Target, a carrier domain-containing protein from Actinomycetes (possibly a single domain of it): MQVSGTDDGGIRPADPSEVERSLVEWLRDELEDPDITGGDNFLDIGGHSLTFAKLNQHLSDSFGAALDMKTTYEEPLDVAVTRIKPVESATPTTR

Starting binder, a nanobody (VHH): EVQLVESGGGVVQPGGSLRLSCAASGFTLGEYEIYWYRQAAGIERELIASINIFGHISYVDSVKGRFTISRDNSENTMYLQMNSLRAEDTGLYYCASLRIVFTGGYDELYDYWGQGTLVTVSS

A model of the two together, with the target as the first chain:
Amino acid sequence: MQVSGTDDGGIRPADPSEVERSLVEWLRDELEDPDITGGDNFLDIGGHSLTFAKLNQHLSDSFGAALDMKTTYEEPLDVAVTRIKPVESATPTTR
Amino acid sequence: EVQLVESGGGVVQPGGSLRLSCAASGFTLGEYEIYWYRQAAGIERELIASINIFGHISYVDSVKGRFTISRDNSENTMYLQMNSLRAEDTGLYYCASLRIVFTGGYDELYDYWGQGTLVTVSS
């Protein structure tokens, strides 16, 4: 569902363009690089797995969704956004 | 056996320098993301320097220009060169390494941590 005009009884899906905007803004701030765009790759801009965990916490808090780590490491950020999934499947190892 | 072992901590005056070492055994450090953390008494552990798997280096603002992270793959060791030390740099310094292995079904995370080496900058 692309349109944001919600039915109270429905699930509100994340808008990919809204997610991408939030992701890029977060990364620009976190990595102190104002030139980051959706066309960049996460590792090329200096991301690492701790950055990835913080980013997914942000997306979980903001959209109830999480990026796929493999896609995020291997593809441009805008492609990774198209693979975003609701937070319900991950059982991450904690310290 | 797999471990990371820090060394090189000690007592130094403000403005002084120390070089911390972190030797890896049981795994190849060059395949891992690598990190240095520090923890002052009563404060949460702070990530201060890192190298990602593509070789990008990053630092927190408080250590930029003073600290240098590096890796020597032939010795399987990472380093933190600390210059122009200040009293607020006092703390327990940890090295860490982390690798993600992507499978077809779920990702495997491998992380290793050192025990820490104490750095005291006394005025």

The site takes in target residues Leu43, Asp44, Ser49, Leu50, Met69, Lys70 and Tyr73 on helices, and Glu32, Gly46, Gly47, His48 and Asp68 on loops. Numbering runs sequentially along each chain, without an antibody scheme. All structures and outcomes here are computed predictions, and none has been measured. Each step alters the baseline, meaning the best design so far, and is compared with it.

The Asp107Ser change seems to hurt predicted binding. Asp107, in CDR3, only grazes target Met69, yet with serine the binder has no reliable pose. So light a contact does not explain the loss, and the starting design remains the baseline.

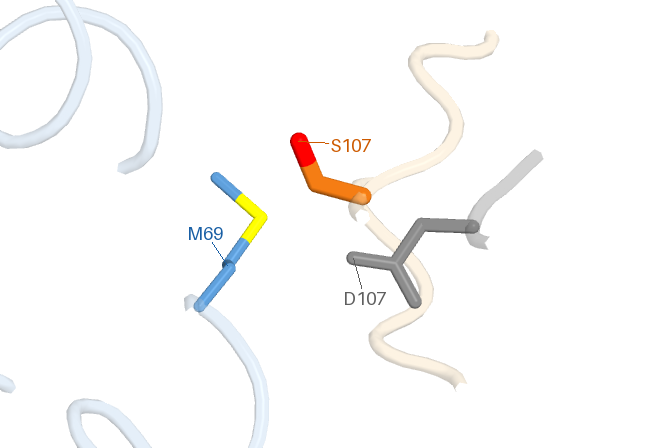
Asp107Ser near target Met69, with the old side chain gray, the new one orange and target residues blue. Only one of the repeated predictions is pictured each time, with dashes for its possible hydrogen bonds; the text goes by what most predictions agree on, which may be fewer bonds.

Predicted binding by the Leu98Ser variant trails that of the baseline. Leu98, also in CDR3, brushes target Ser49 and Leu50, while the variant cannot be placed with confidence. A small polar side chain may take away hydrophobic bulk that supports the loop.

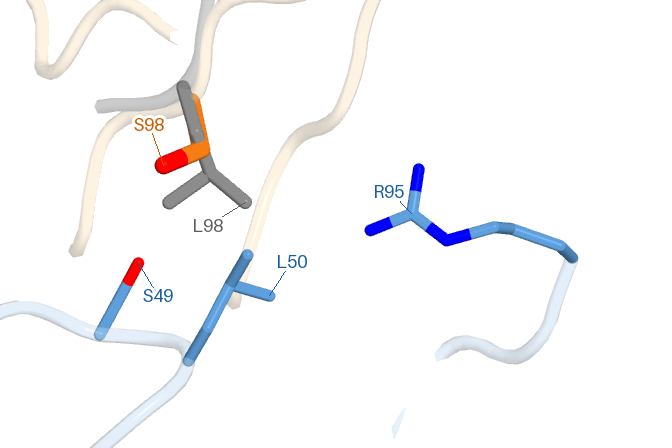
Leu98Ser, overlaid on the baseline pose near target Ser49 and Leu50.

With Leu29Phe, the design likely ranks alongside the baseline. Neither side chain at this CDR1 position keeps a steady contact with the target. Binder Ile100 gains packing against target Tyr73, but no clear advantage follows and the change is dropped.

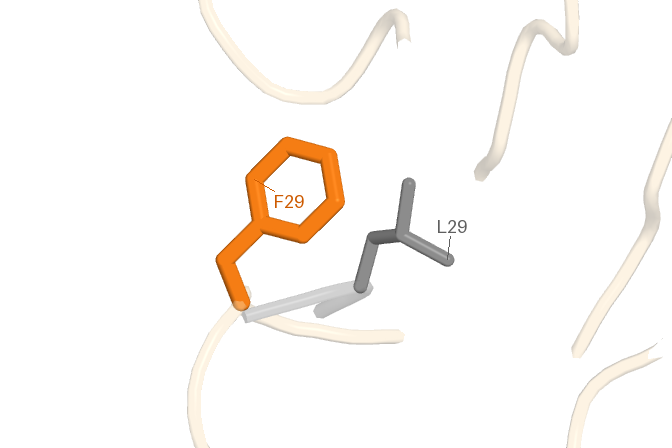
Leu29Phe, with no target residue near enough to draw.

The Tyr35Leu change appears to weaken modelled binding. Binder Tyr35 hydrogen-bonds to target His48 and Ser49 and rests against His48 and Leu50. Leucine has neither the hydroxyl nor the flat ring, which may be why the variant finds no dependable pose.

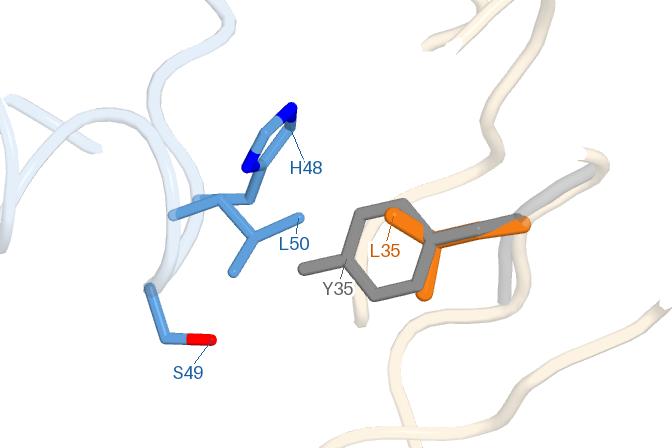
Tyr35Leu, overlaid near target His48, Ser49 and Leu50.

Binding by the Asn52Ile+Ile53Gln+Val101Ile variant is predicted to fall short of the baseline. In CDR2, Asn52 hydrogen-bonds to the target backbone at Leu43 and Gly47, and Ile53 lies against that same leucine. Binder Val101 has no lasting contact. Reversing the polar and hydrophobic pair could account for the variant's uncertain placement, though no change is isolated.

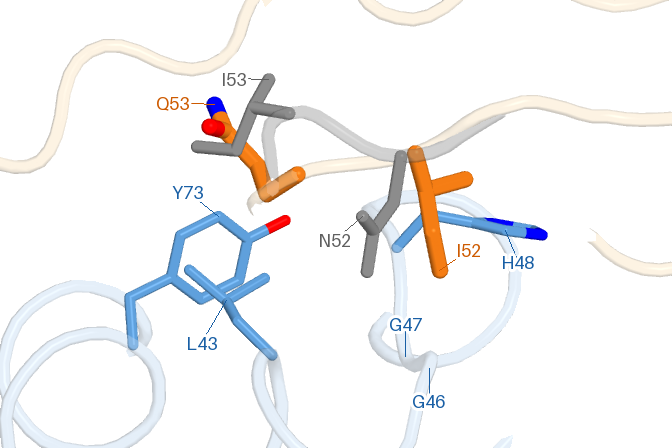
Asn52Ile+Ile53Gln, overlaid near target Leu43, Gly47 and His48.

With Tyr35Arg+Ile100Leu+Asp107Ile, the design likely ranks far below the baseline. In the baseline, Tyr35 bonds to target His48 and Ser49, Ile100 covers target Ser49 and Met69, and Asp107 skims that methionine. The variant has no convincing pose. Putting a flexible, charged arginine in place of the ring is one plausible cause among the three.

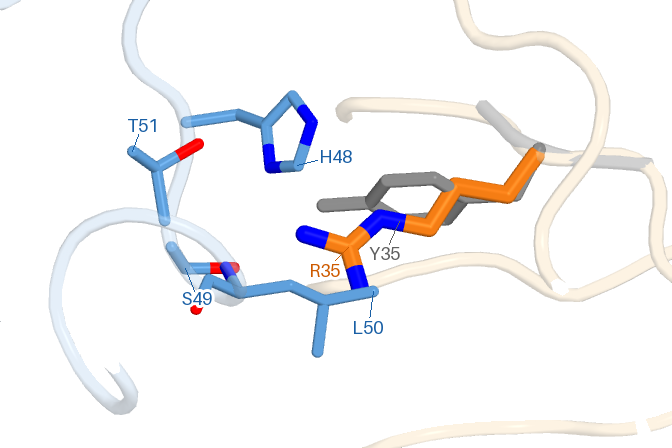
Tyr35Arg, overlaid near target His48, Ser49 and Leu50.

The Tyr32His+His56Arg+Leu98Ile changes seem to help predicted binding greatly, and this variant becomes the baseline. Binder position 32 makes no steady contact before or after. Arg56, like the histidine it replaces, hydrogen-bonds to the backbone of target Asp44 and lies against Asp44 and Gly46. Binder Ile98 still grazes target Ser49, though not Leu50.

Elsewhere, binder Ser50 gains a hydrogen bond to target His48, binder Ile100 reaches target Tyr73, and binder Asp107 comes near the like-charged target Asp68. Arginine's positive charge may suit the acidic Asp44, and isoleucine may adjust how CDR3 sits, but the gain cannot be assigned to any one change.

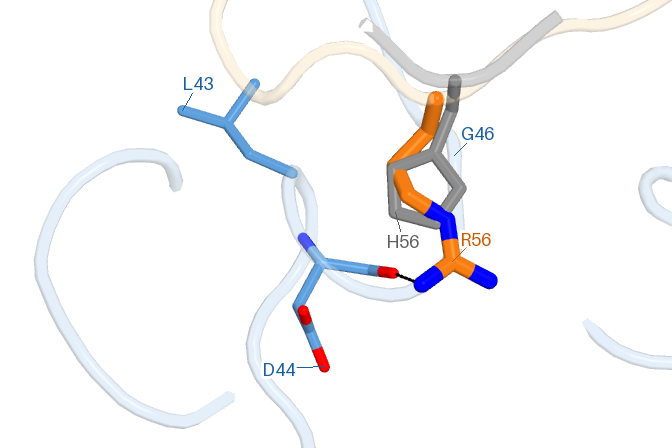
His56Arg beside target Leu43, Asp44 and Gly46.

Computed binding by the Asn52Leu variant lags far behind the new baseline. Binder Asn52 bonds to the backbone of target Leu43 and Gly47 and fits against Gly47 and His48. Leucine is similar in size but its side chain cannot hydrogen-bond, and the pose becomes uncertain. This suggests that the exposed target backbone needs a polar partner.

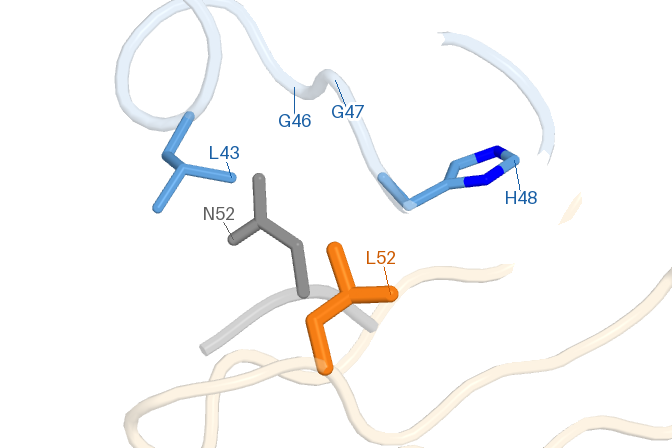
Asn52Leu beside target Leu43, Gly47 and His48.

With Glu33Asp+Ile100Val+Asp107Thr, the design is expected to rank far below the baseline. Binder Glu33 hydrogen-bonds to target Ser49 and Tyr73, while in CDR3 Ile100 meets target Met69 and Tyr73, and Asp107 meets Met69. The variant cannot be placed reliably. Any relief from removing a negative charge near target Asp68 seems outweighed, perhaps by the shorter side chains at 33 and 100.

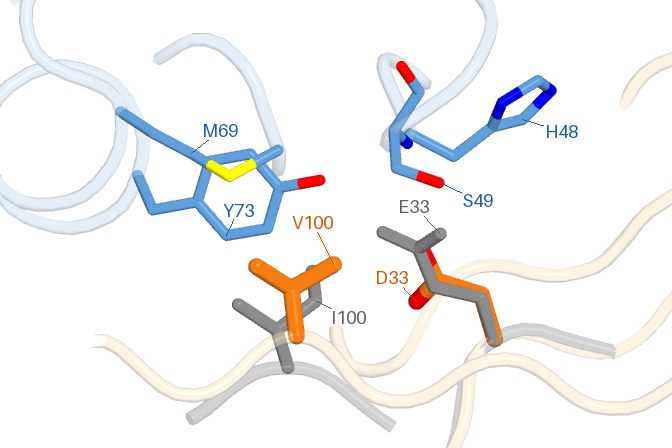
Glu33Asp+Ile100Val, overlaid near target His48, Ser49, Met69 and Tyr73.

The Ser50Gln change seems to hurt predicted binding badly. Ser50, in CDR2, hydrogen-bonds to target His48. Glutamine can also form hydrogen bonds, yet gives no trustworthy pose, so its extra length may be the difficulty.

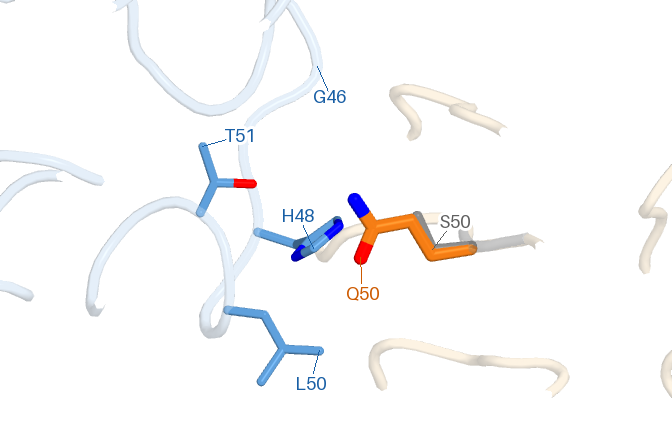
Ser50Gln, overlaid near target Gly46, His48 and Leu50.

Predicted binding by the Glu33Asp variant trails the baseline by a wide margin. Glu33, in CDR1, lies against target His48 and Ser49 and bonds to Tyr73 and to both the backbone and side chain of Ser49. Aspartate keeps the charge but is one carbon shorter, and no clear pose emerges. Reach therefore appears to matter, and this change alone could explain the loss in the earlier combination.

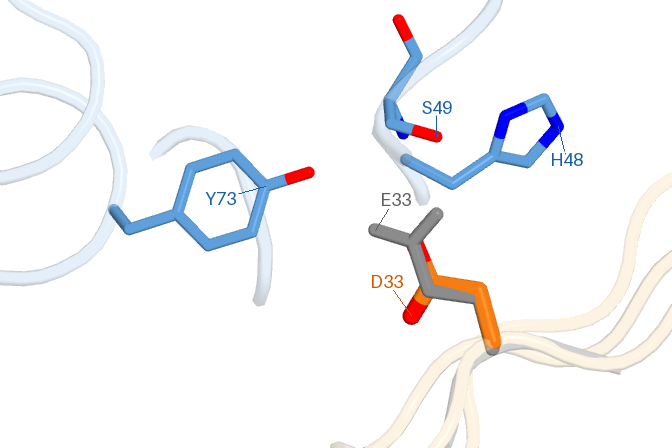
Glu33Asp, overlaid near target His48, Ser49 and Tyr73.

With Phe54Ile, the design likely ranks above the baseline, and the change is carried forward. Both side chains sit in CDR2 against target Leu43 and Asp44, so the contacts do not explain the gain. A smaller, branched hydrophobic group may simply fit this helical surface more easily than a ring.

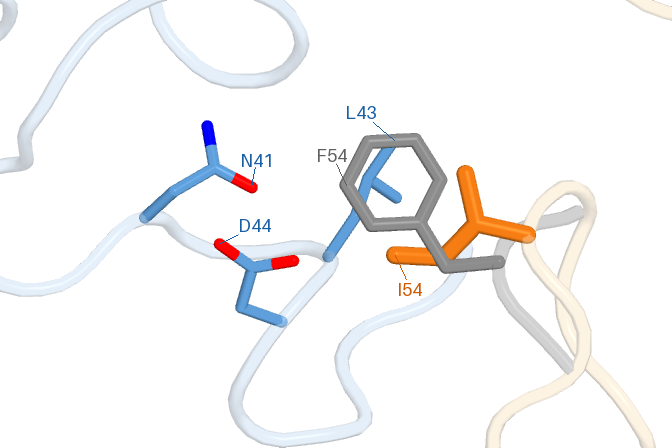
Phe54Ile beside target Asn41, Leu43 and Asp44.

The Ser50Met+Ile100Leu+Leu109Tyr changes appear to weaken modelled binding sharply. Binder Met50 presses on target His48, which serine only brushes in this baseline, and binder Asn52 loses its packing there. In CDR3, Leu100 keeps isoleucine's contacts with target Ser49, Met69 and Tyr73, while Tyr109 keeps Met69 but gives up Ser49. Crowding at binder position 50 would agree with the Ser50Gln result, although the other changes may contribute.

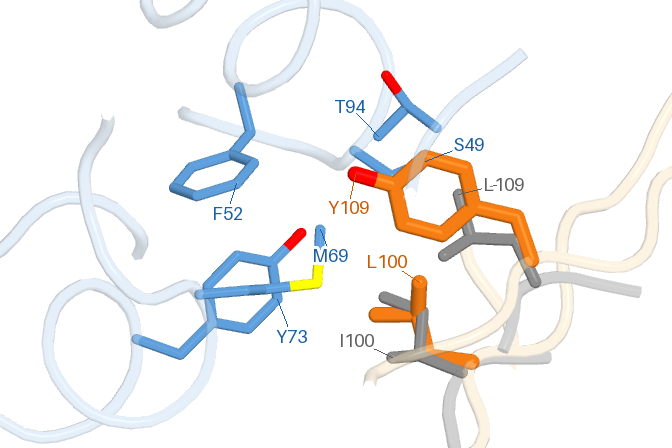
Ile100Leu+Leu109Tyr beside target Ser49, Met69 and Tyr73.

Binding by the Asn52Tyr+Ile54Trp+Arg56Phe variant is predicted to fall far short of the baseline. In the baseline's CDR2, Asn52 and Arg56 bond to the target backbone, Arg56 also forms a salt bridge with target Asp44, and Ile54 covers target Leu43 and Asp44. The three aromatic replacements leave the placement unresolved, plausibly because they add bulk while removing the amide and the charge.

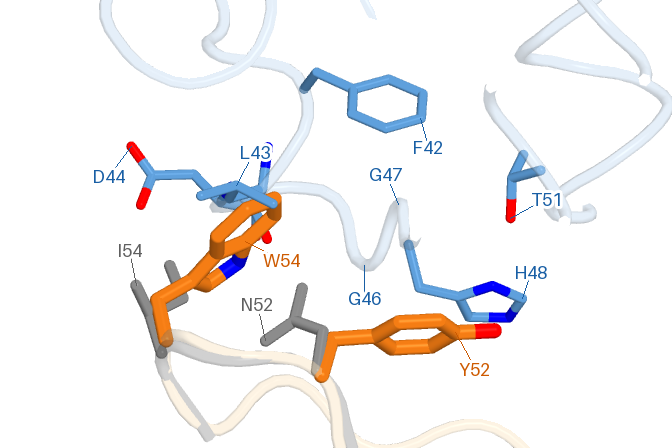
Asn52Tyr+Ile54Trp, overlaid near target Leu43, Asp44, Gly47 and His48.

With Phe102Ser, the design likely ranks far below the baseline. Phe102, in CDR3, spans target Met69, Lys70 and Tyr73, whereas serine only grazes Met69. Binder Glu33 and Ile100 also lose their contacts with target Tyr73, and binder Leu109 loses Met69. New packing between framework Asp61 and target Glu32 does not compensate. The ring seems to hold this side of the interface together.

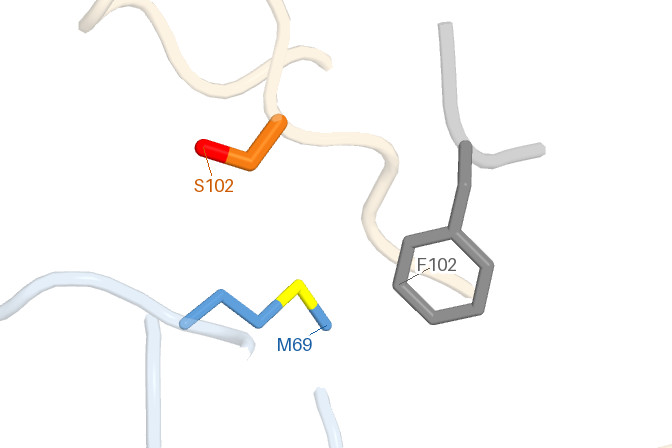
Phe102Ser beside target Met69.

The Phe102Val change seems to hurt predicted binding severely. Valine leaves the patch formed by target Met69, Lys70 and Tyr73 and meets target Phe52 and Ala53 instead. Binder Ile100 and Leu109 again lose Tyr73 and Met69 respectively, and the salt bridge from framework Lys64 to target Glu32 breaks. Hydrophobicity alone appears insufficient without the ring's size and flat face.

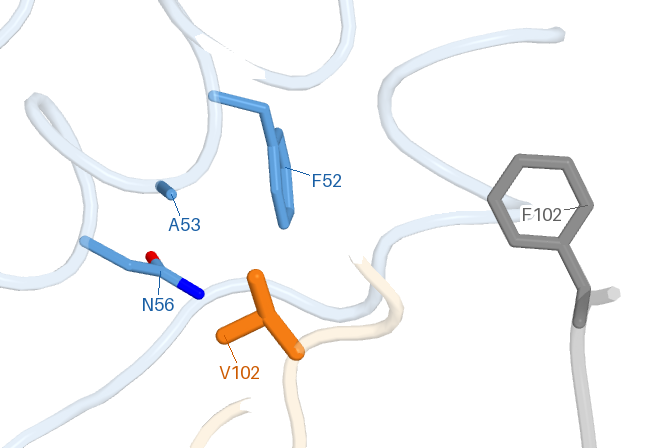
Phe102Val beside target Phe52, Ala53 and Asn56.

Computed binding by the Glu33Met+Ile54Arg+Arg56Asn variant is far weaker than that of the baseline. Methionine cannot reproduce glutamate's bonds to target Ser49 and Tyr73, arginine brings a charge where isoleucine meets target Leu43, and asparagine cannot form the salt bridge to target Asp44. The variant has no reliable pose, and any of these could be responsible.

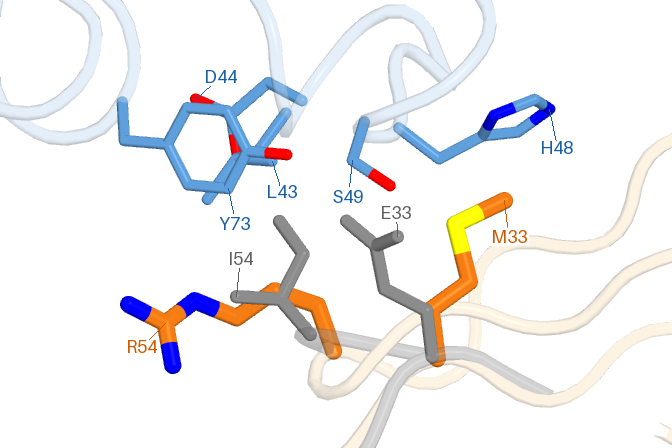
Glu33Met+Ile54Arg, overlaid near target Leu43, Asp44, Ser49 and Tyr73.

The best design overall carries Tyr32His+Phe54Ile+His56Arg+Leu98Ile: EVQLVESGGGVVQPGGSLRLSCAASGFTLGEHEIYWYRQAAGIERELIASINIIGRISYVDSVKGRFTISRDNSENTMYLQMNSLRAEDTGLYYCASIRIVFTGGYDELYDYWGQGTLVTVSS

It is predicted to bind far better than the starting design, with moderate confidence in the modelled interface.

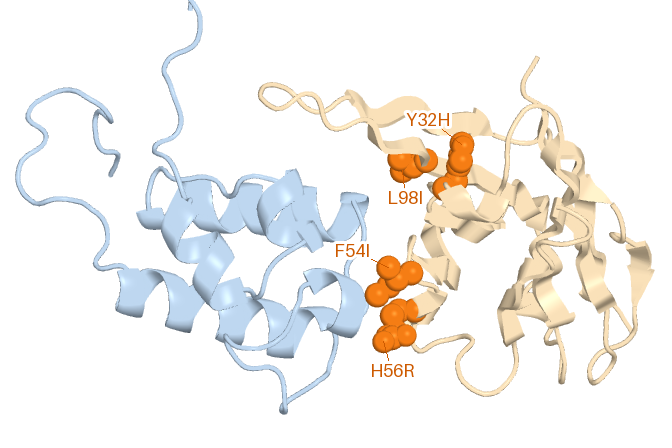
The final complex, with the target pale blue, the binder pale orange and the changed side chains as orange spheres.

The predictions favor a binder that offers well-fitted polar partners to the target stretch from Leu43 to Ser49. On the binder, that means glutamate's full reach at 33, tyrosine at 35, a small serine at 50 and asparagine at 52. Beside these, they favor a compact hydrophobic isoleucine at 54. Arginine at 56 complements target Asp44, though its benefit is seen only together with binder His32 and Ile98.

Against target Met69, Lys70 and Tyr73, the predictions favor an aromatic ring at binder position 102, with the hydrophobic Ile100 and Leu109 packing nearby. They also favor keeping binder position 98 hydrophobic and retaining Asp107, despite the like charge near it. They argue against shortening Glu33, removing the polar groups at 35 or 52, enlarging Ser50 and shrinking Phe102.